A glutamate in a loop between helices was the most distinctive residue of this site, ringed by charged and polar antibody side chains. It belonged to the target, a DUF7736 domain-containing protein, and the binder was an antibody Fv with heavy (HC) and light (LC) chains, each numbered sequentially. All structures and changes in binding described here were predicted, not measured.

Target: MTKLNQQQCIILTGFTGILHGEFEWFHTDLETRLGREVQTSELGYPEFMEQCKALYEEDFNALMPD

Starting antibody: VH: EVQLQESGPGLVQPSQSLSITCTVSGFSLSKFGVHWVRQSPGKGLEWLGVIIADGIPNYNAAFISRLSISKDNSKSQVFFKMNSLQTNDTAIYFCVRTEYGPKRLDYWGQGTLVTVSA VL: DVLMTQTPLSLPVSLGDQASISCRSSQTLLNDFGKSSLEWYLQKPGQSPKLLIYKASNRASGVPDRFSGSGSGTDFTLKISRVEAADLGVYYCFQSLYQPMTFGGGTKLEIK

Co-folded model of the target and the binder:
């Protein structure tokens, strides 16, 4: 069974809210998509995590079978 | 090769609206935010706002009442609109992308000069 | 808004000199990870700004090691150990921690 690659881990973390792989991978990608720094305290807010889900939803759907 | 290029009207009369199109290549608008910055003699460099990857804009509060940023991912275009221009809005307007990761505002368009004059 | 104050406004030098530019922020730029969200840009005449330094002290790709950034929190310095003609232009500091993101007023490095 092949392990998930870094990009797949980032997408899964953003969409599910459950950490896959390294936090730094997700944090870096999230800051890039948002165009700003993201403080760790923001990740404790459910409303922010719903925004993250939306940011990654298209990429998550692209991972899924047709 | 990441590229951004602004296209604007050049000359605008006071009280009219400004529309600028930023055309991008070498990256996906679905994965990067795009920033707008202007440069004027009176105020230097000013950050105006950003449109984030999912299409939500965040504006500098000083401009929020007259600024609208939108995009079309399929056309690789970001649209900047600012209403009620005055002469002190004369500036070079840039669209800008960050580098991936911790770097900030690393890829700048060449800028488009907008002059607000009667 | 975070005020970014640069000094000096103009810095005349001879080629080969060391140059030092100061930037002070009205609020700490130290983030949750212990890094200062402070960038330095150089804008040469007729060009867009180019990133030199990020997170106060890290050189961007392709930036010569004669450029060095230092400082933390609210006080930052950019040093150029041996000024070359290609280094002339206007230097800006920039904070990216708070929105609106804000620039310093600029420091013009020019030949005396």
């Amino acid at each position: 069974m092949t392990k998930l690659n870094q990009q797949q881990c980032i997408i899964l973390t953003g969409f599910t809210g459950i950490l896959h792989g390294e936090f730094e991978w997700f944090h870096t990608d999230l800051e890039t998509r948002l165009g700003r720094e993201v403080q760790t305290s923001e990740l404790g807010y459910p409303e922010f995590m719903e925004q993250c889900k939306a940011l990654y939803e298209e990429d998550f759907n692209a991972l899924m079978p047709d | 090769e990441v590229q951004l290029q602004e296209s604007g009207p050049g000359l605008v009369q006071p009280s009219q609206s400004l529309s600028i199109t930023c055309t991008v290549s070498g990256f996906s608008l679905s994965k990067f935010g795009v920033h707008w910055v202007r440069q004027s003699p009176g105020k230097g460099l000013e950050w105006l706002g950003v449109i984030i990857a999912d299409g939500i804009p965040n504006y500098n509060a000083a401009f929020i009442s007259r600024l609208s940023i939108s995009k079309d991912n399929s056309k690789s275009q970001v649209f900047f609109k600012m209403n009620s221009l005055q002469t002190n809005d004369t500036a070079i307007y840039f669209c800008v992308r960050t580098e991936y990761g911790p770097k900030r505002l690393d890829y700048w368009g060449q800028g488009t000069l907008v002059t607000v004059s009667a | 808004d975070v005020l970014m104050t640069q000094t000096p406004l103009s810095l005349p030098v001879s080629l080969g000199d060391q140059a030092s530019i100061s930037c002070r922020s009205s609020q700490t730029l130290l983030n949750d990870f212990g890094k200062s969200s402070l960038e330095w840009y150089l804008q040469k005449p007729g060009q867009s700004p180019k990133l030199l330094i990020y997170k106060a002290s890290n050189r961007a790709s392709g930036v010569p090691d004669r450029f060095s950034g230092s400082g933390s929190g609210t006080d930052f310095t950019l040093k150029i150990s041996r000024v070359e003609a290609a280094d002339l232009g206007v230097y800006y500091c920039f904070q990216s921690l708070y929105q609106p993101m804000t620039f310093g007023g600029g420091t013009k490095l020019e030949i005396k």

That glutamate, target Glu37, began with salt bridges to HC Arg104 and LC Lys55 and hydrogen bonds to LC Asn31 and Ser37. The heavy chain also gripped target Thr32 to Gly35, while CDR-L1 reached target Gln39 and Thr40. Each mutant was made from, and compared with, the best design so far, called the baseline.

LC N31Q, in CDR-L1, was predicted to bind much worse and was dropped. Asn31 had hydrogen-bonded to target Glu37. Glutamine carries the same amide one carbon farther out and may have overshot, but the mutant could not be docked reliably, leaving its contacts unknown.

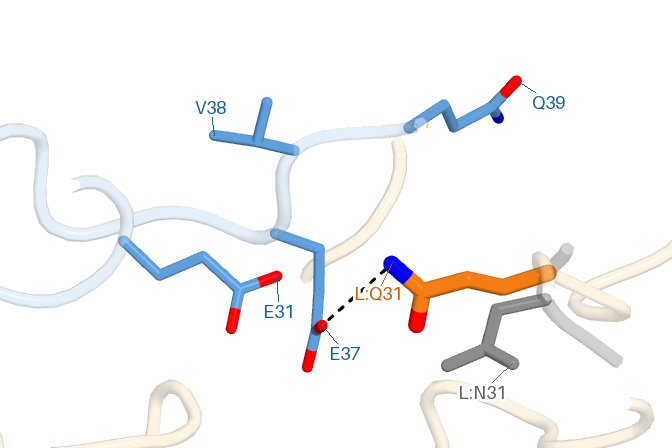
LC N31Q near target Glu31, Glu37, Val38 and Gln39, with the old side chain gray, the new one orange and target residues blue. Each close-up shows one of several predicted models, with close polar atoms joined by dashes; a bond that most other predictions lack is treated as absent in the text.

For HC L105K, in CDR-H3, the predicted effect was strongly positive, and it became the baseline. Neither leucine nor lysine made lasting contact with the target. However, HC Gly33 gained a backbone hydrogen bond to target Arg33, and HC Tyr100 left target Thr28 and Asp29 to pack against Glu31 and bond through its backbone to Thr32. The change probably acted indirectly, by reseating the loop.

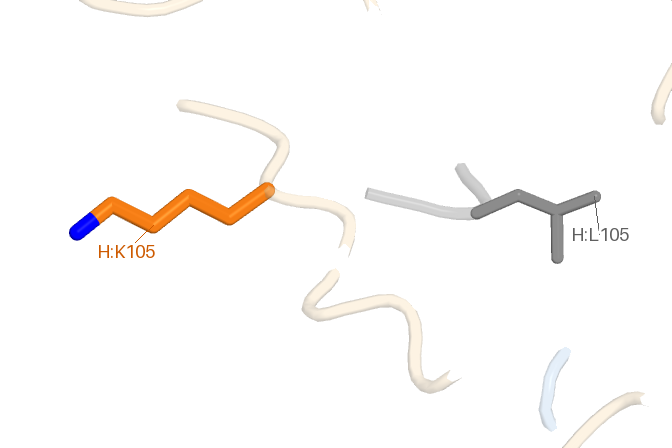
HC L105K, with the old binder laid onto the new pose and no target residue close enough to draw.

HC S30N, T98I and G101P together were predicted to bind worse and were discarded. Asn30 in CDR-H1 brushed target Glu58 and Asp59 as well as Arg33, and position 98 still only grazed target Thr32. In CDR-H3, Pro101 turned a faint contact with target Thr28 into a backbone hydrogen bond. These added contacts did not explain the loss, and no one change could be blamed.

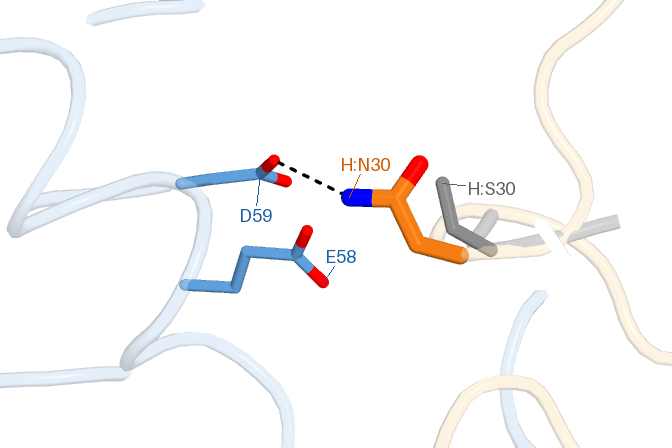
HC S30N beside target Glu58 and Asp59.

LC F33M left predicted binding essentially unchanged, so the baseline stood. Methionine lay against target His27 and Thr40 as phenylalanine had, suggesting that this CDR-L1 position did not need an aromatic ring.

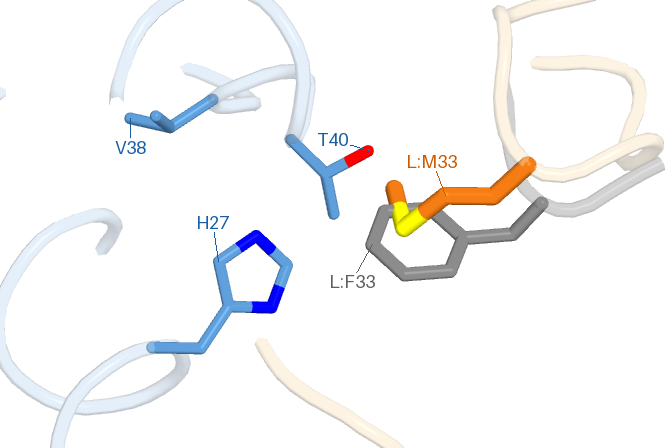
LC F33M with target His27, Val38 and Thr40.

The predicted effect of HC G101L was strongly negative, and glycine stayed. Leucine packed against target Thr28, which glycine had only skimmed, but neighboring HC Tyr100 lost its packing and hydrogen bond with target Gly35. Like the earlier proline, leucine restricts backbone shapes open to glycine, and CDR-H3 may have needed that freedom.

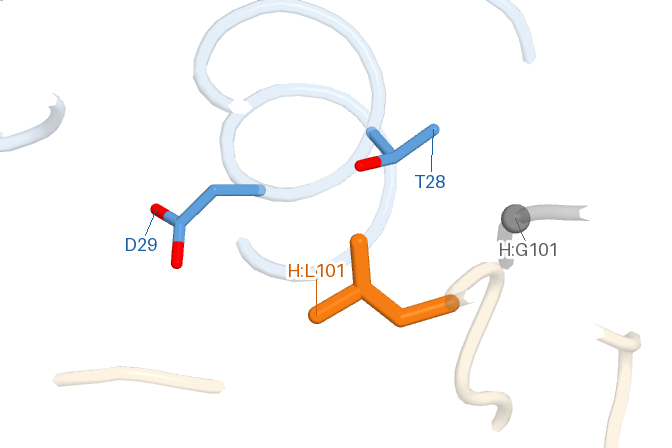
HC G101L beside target Thr28 and Asp29.

A mutant combining LC S37H, L97P and Q99G was predicted to bind far worse and was set aside. His37 kept serine's hydrogen bond to target Glu37 and added packing. In CDR-L3, Leu97's slight contacts with target Glu37 and Gln39 vanished, as did Gln99's with target Arg36. Crowding of the glutamate or a reshaped CDR-L3 could each have been responsible.

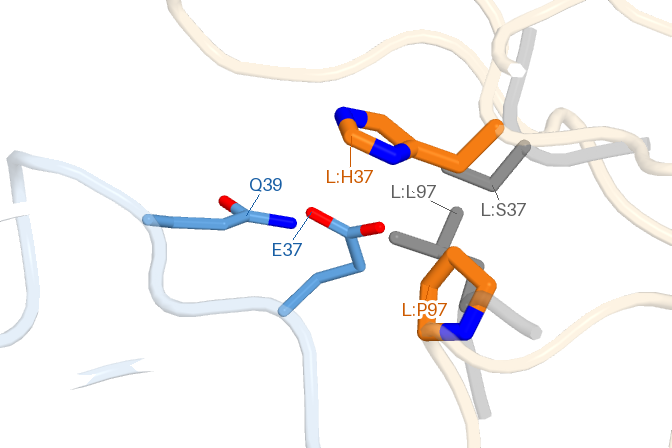
LC S37H and L97P with target Glu37 and Gln39.

HC D54N, HC K103G and LC S96G were jointly predicted to bind better, and all were carried forward. Asn54 in CDR-H2 packed against target Leu55 like the aspartate, but without holding a charge against a hydrophobic side chain. Neither new glycine kept a contact with the target, and LC Asp32 lost a hydrogen bond to the backbone of target Thr40. The contacts did not account for the gain, which belonged to the group.

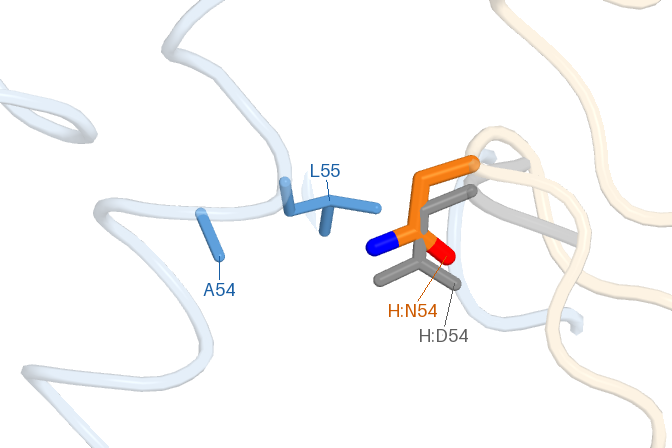
HC D54N beside target Ala54 and Leu55.

With HC S30A and LC L97Q, the predicted effect was neutral, and neither was kept. Ala30 grazed target Arg33 as serine had, while Gln97 stayed lightly against target Gln39 but left Glu37. HC Tyr100 gained packing on target Thr32, LC Glu39 came near the like-charged target Glu37, and LC Asn31 lost its bond to that glutamate. That bond alone therefore seemed unlikely to explain the N31Q result.

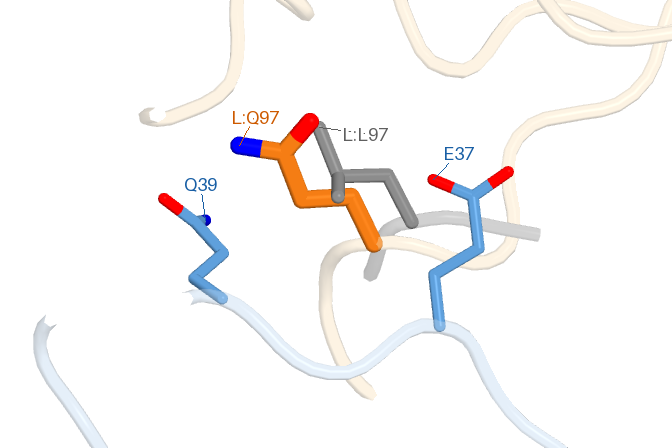
LC L97Q, from the mutant also carrying HC S30A, with target Glu37 and Gln39.

LC L97Q alone was predicted to bind about as well as the baseline, which stayed in place. The same shifts appeared, except that LC Asn31 did not lose its bond. Both position 97 and HC position 30 thus looked peripheral and tolerant of these swaps.

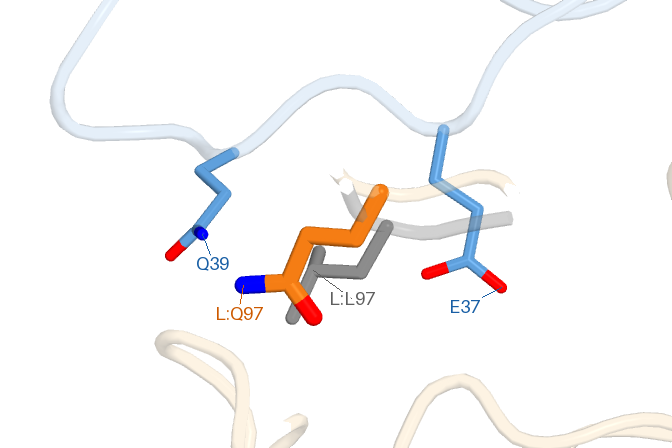
LC L97Q on its own, with target Glu37 and Gln39.

HC G33V, in CDR-H1, had a large negative predicted effect and was rejected. Glycine had made backbone-to-backbone hydrogen bonds with target Thr32 and Arg33. Valine replaced them with packing against target Arg33, Leu34 and Gly35. Its branched side chain probably held the main chains too far apart to pair.

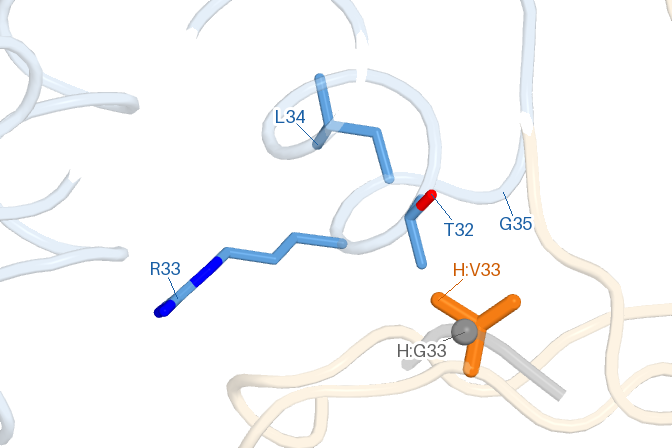
HC G33V with target Thr32, Arg33, Leu34 and Gly35.

The combination of HC G33R, HC V50D and LC D32T was predicted to bind much worse and was abandoned. No trustworthy complex emerged, so explanations were tentative. Arginine put bulk where glycine had paired with the target backbone, Asp50 put a charge where valine had grazed target Leu34, and Thr32 replaced an aspartate bonded to target Gln39 and Ser41.

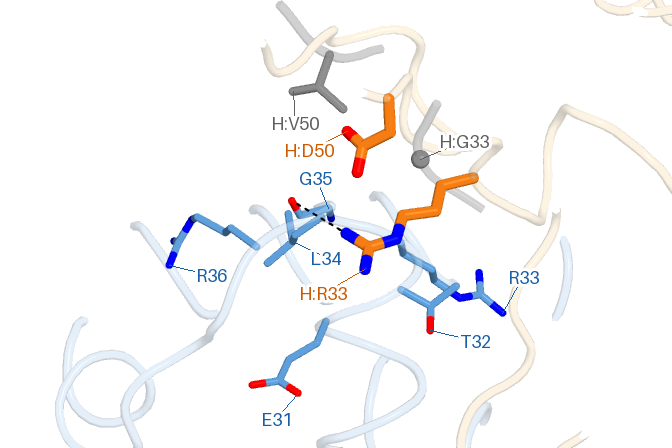
HC G33R and V50D with the target stretch from Glu31 to Arg36.

For HC K31T with LC D32S, the predicted effect was negative, and the baseline held. In CDR-H1, Thr31 packed against target Arg33 and removed lysine's like-charge clash with it, but gave up a salt bridge to target Asp59. LC Ser32 bonded to target Gln39 and Thr40 but lost aspartate's bonds to Ser41. Either loss might have mattered.

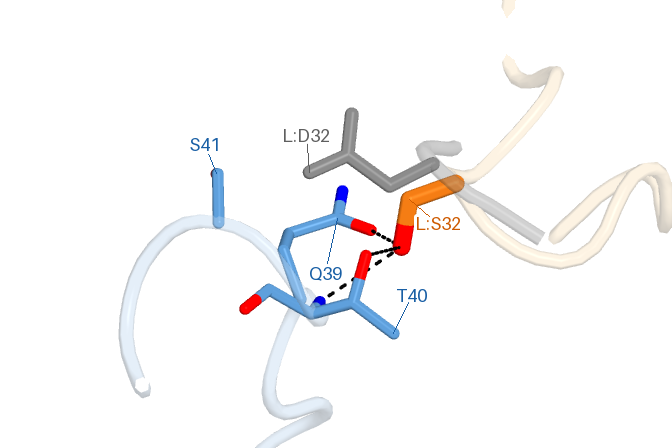
LC D32S with target Gln39, Thr40 and Ser41.

HC I52T paired with LC F33M was predicted to bind better and became the baseline. The smaller, more polar Thr52 in CDR-H2 still packed against target Leu34. LC Met33 kept target His27 and Thr40 but released Gln39, while LC Asp32 gained hydrogen bonds to Thr40 and HC Tyr100 packed against target Thr32. F33M had been neutral on an earlier baseline, which hinted at the threonine or the pairing, but I52T was never tried alone.

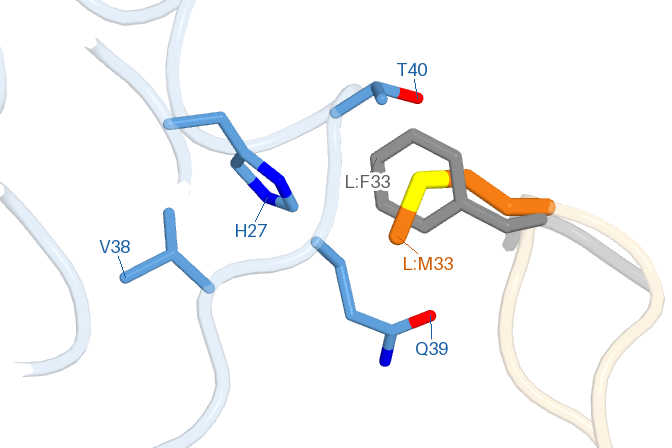
LC F33M with target His27, Val38, Gln39 and Thr40.

The HC N54Y mutant was predicted to bind worse, so asparagine remained. Tyrosine packed against target Ala54 as well as Leu55, and LC Glu39 moved away from target Glu37. Both looked helpful, so the contacts left the result unexplained; the ring may simply have been too large.

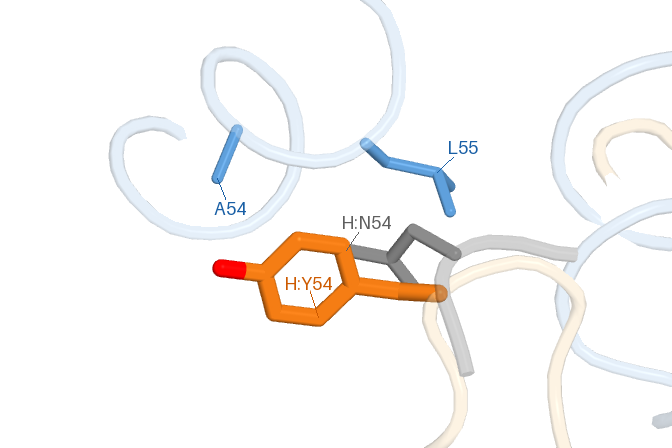
HC N54Y beside target Ala54 and Leu55.

LC D32T on its own had a negative predicted effect and was not adopted. Threonine bonded to target Gln39 and Thr40, but lost aspartate's packing on Thr40 and its bonds to the side chain and backbone of Ser41. Serine had lost Ser41 too, suggesting that a short hydroxyl could not replace a carboxylate, which can accept several hydrogen bonds at once.

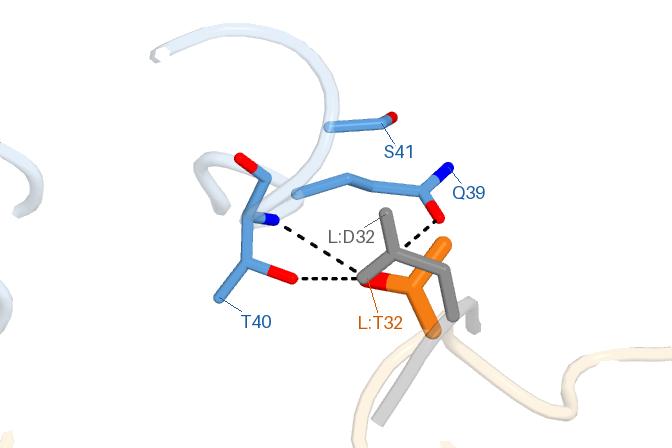
LC D32T with target Gln39, Thr40 and Ser41.

The best design carried HC I52T, D54N, K103G and L105K, with LC F33M and S96G. It was predicted to bind far better than the starting antibody, with a confidently modelled interface.

Final antibody: VH: EVQLQESGPGLVQPSQSLSITCTVSGFSLSKFGVHWVRQSPGKGLEWLGVITANGIPNYNAAFISRLSISKDNSKSQVFFKMNSLQTNDTAIYFCVRTEYGPGRKDYWGQGTLVTVSA VL: DVLMTQTPLSLPVSLGDQASISCRSSQTLLNDMGKSSLEWYLQKPGQSPKLLIYKASNRASGVPDRFSGSGSGTDFTLKISRVEAADLGVYYCFQGLYQPMTFGGGTKLEIK

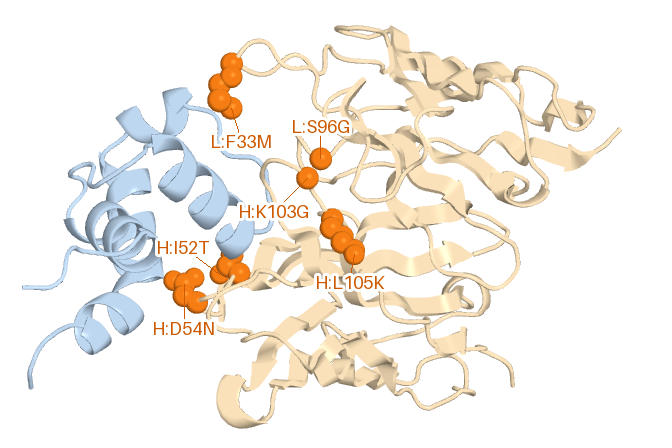
The final complex, with the target pale blue, the binder pale orange and side chains that differ from the start as orange spheres.

The predictions favored close backbone pairing with target Thr32 and Arg33, supplied by HC Gly33 and Ala53, with HC Tyr100 lying across target Glu31, Thr32, Gly35 and Arg36. Behind that contact, they favored glycine at HC 101 and lysine at HC 105. Target Gln39 to Ser41 preferred a carboxylate at LC 32, while target Glu37 kept LC Lys55 and Ser37 as partners and target Asp59 kept HC Lys31. Modest side chains at HC 52 and 54 suited target Leu34 and Leu55, and either methionine or phenylalanine served at LC 33. The predictions argued against side chains at HC 33 or 101, a large ring at HC 54, lengthening LC Asn31, and trading LC Asp32 for a small hydroxyl residue.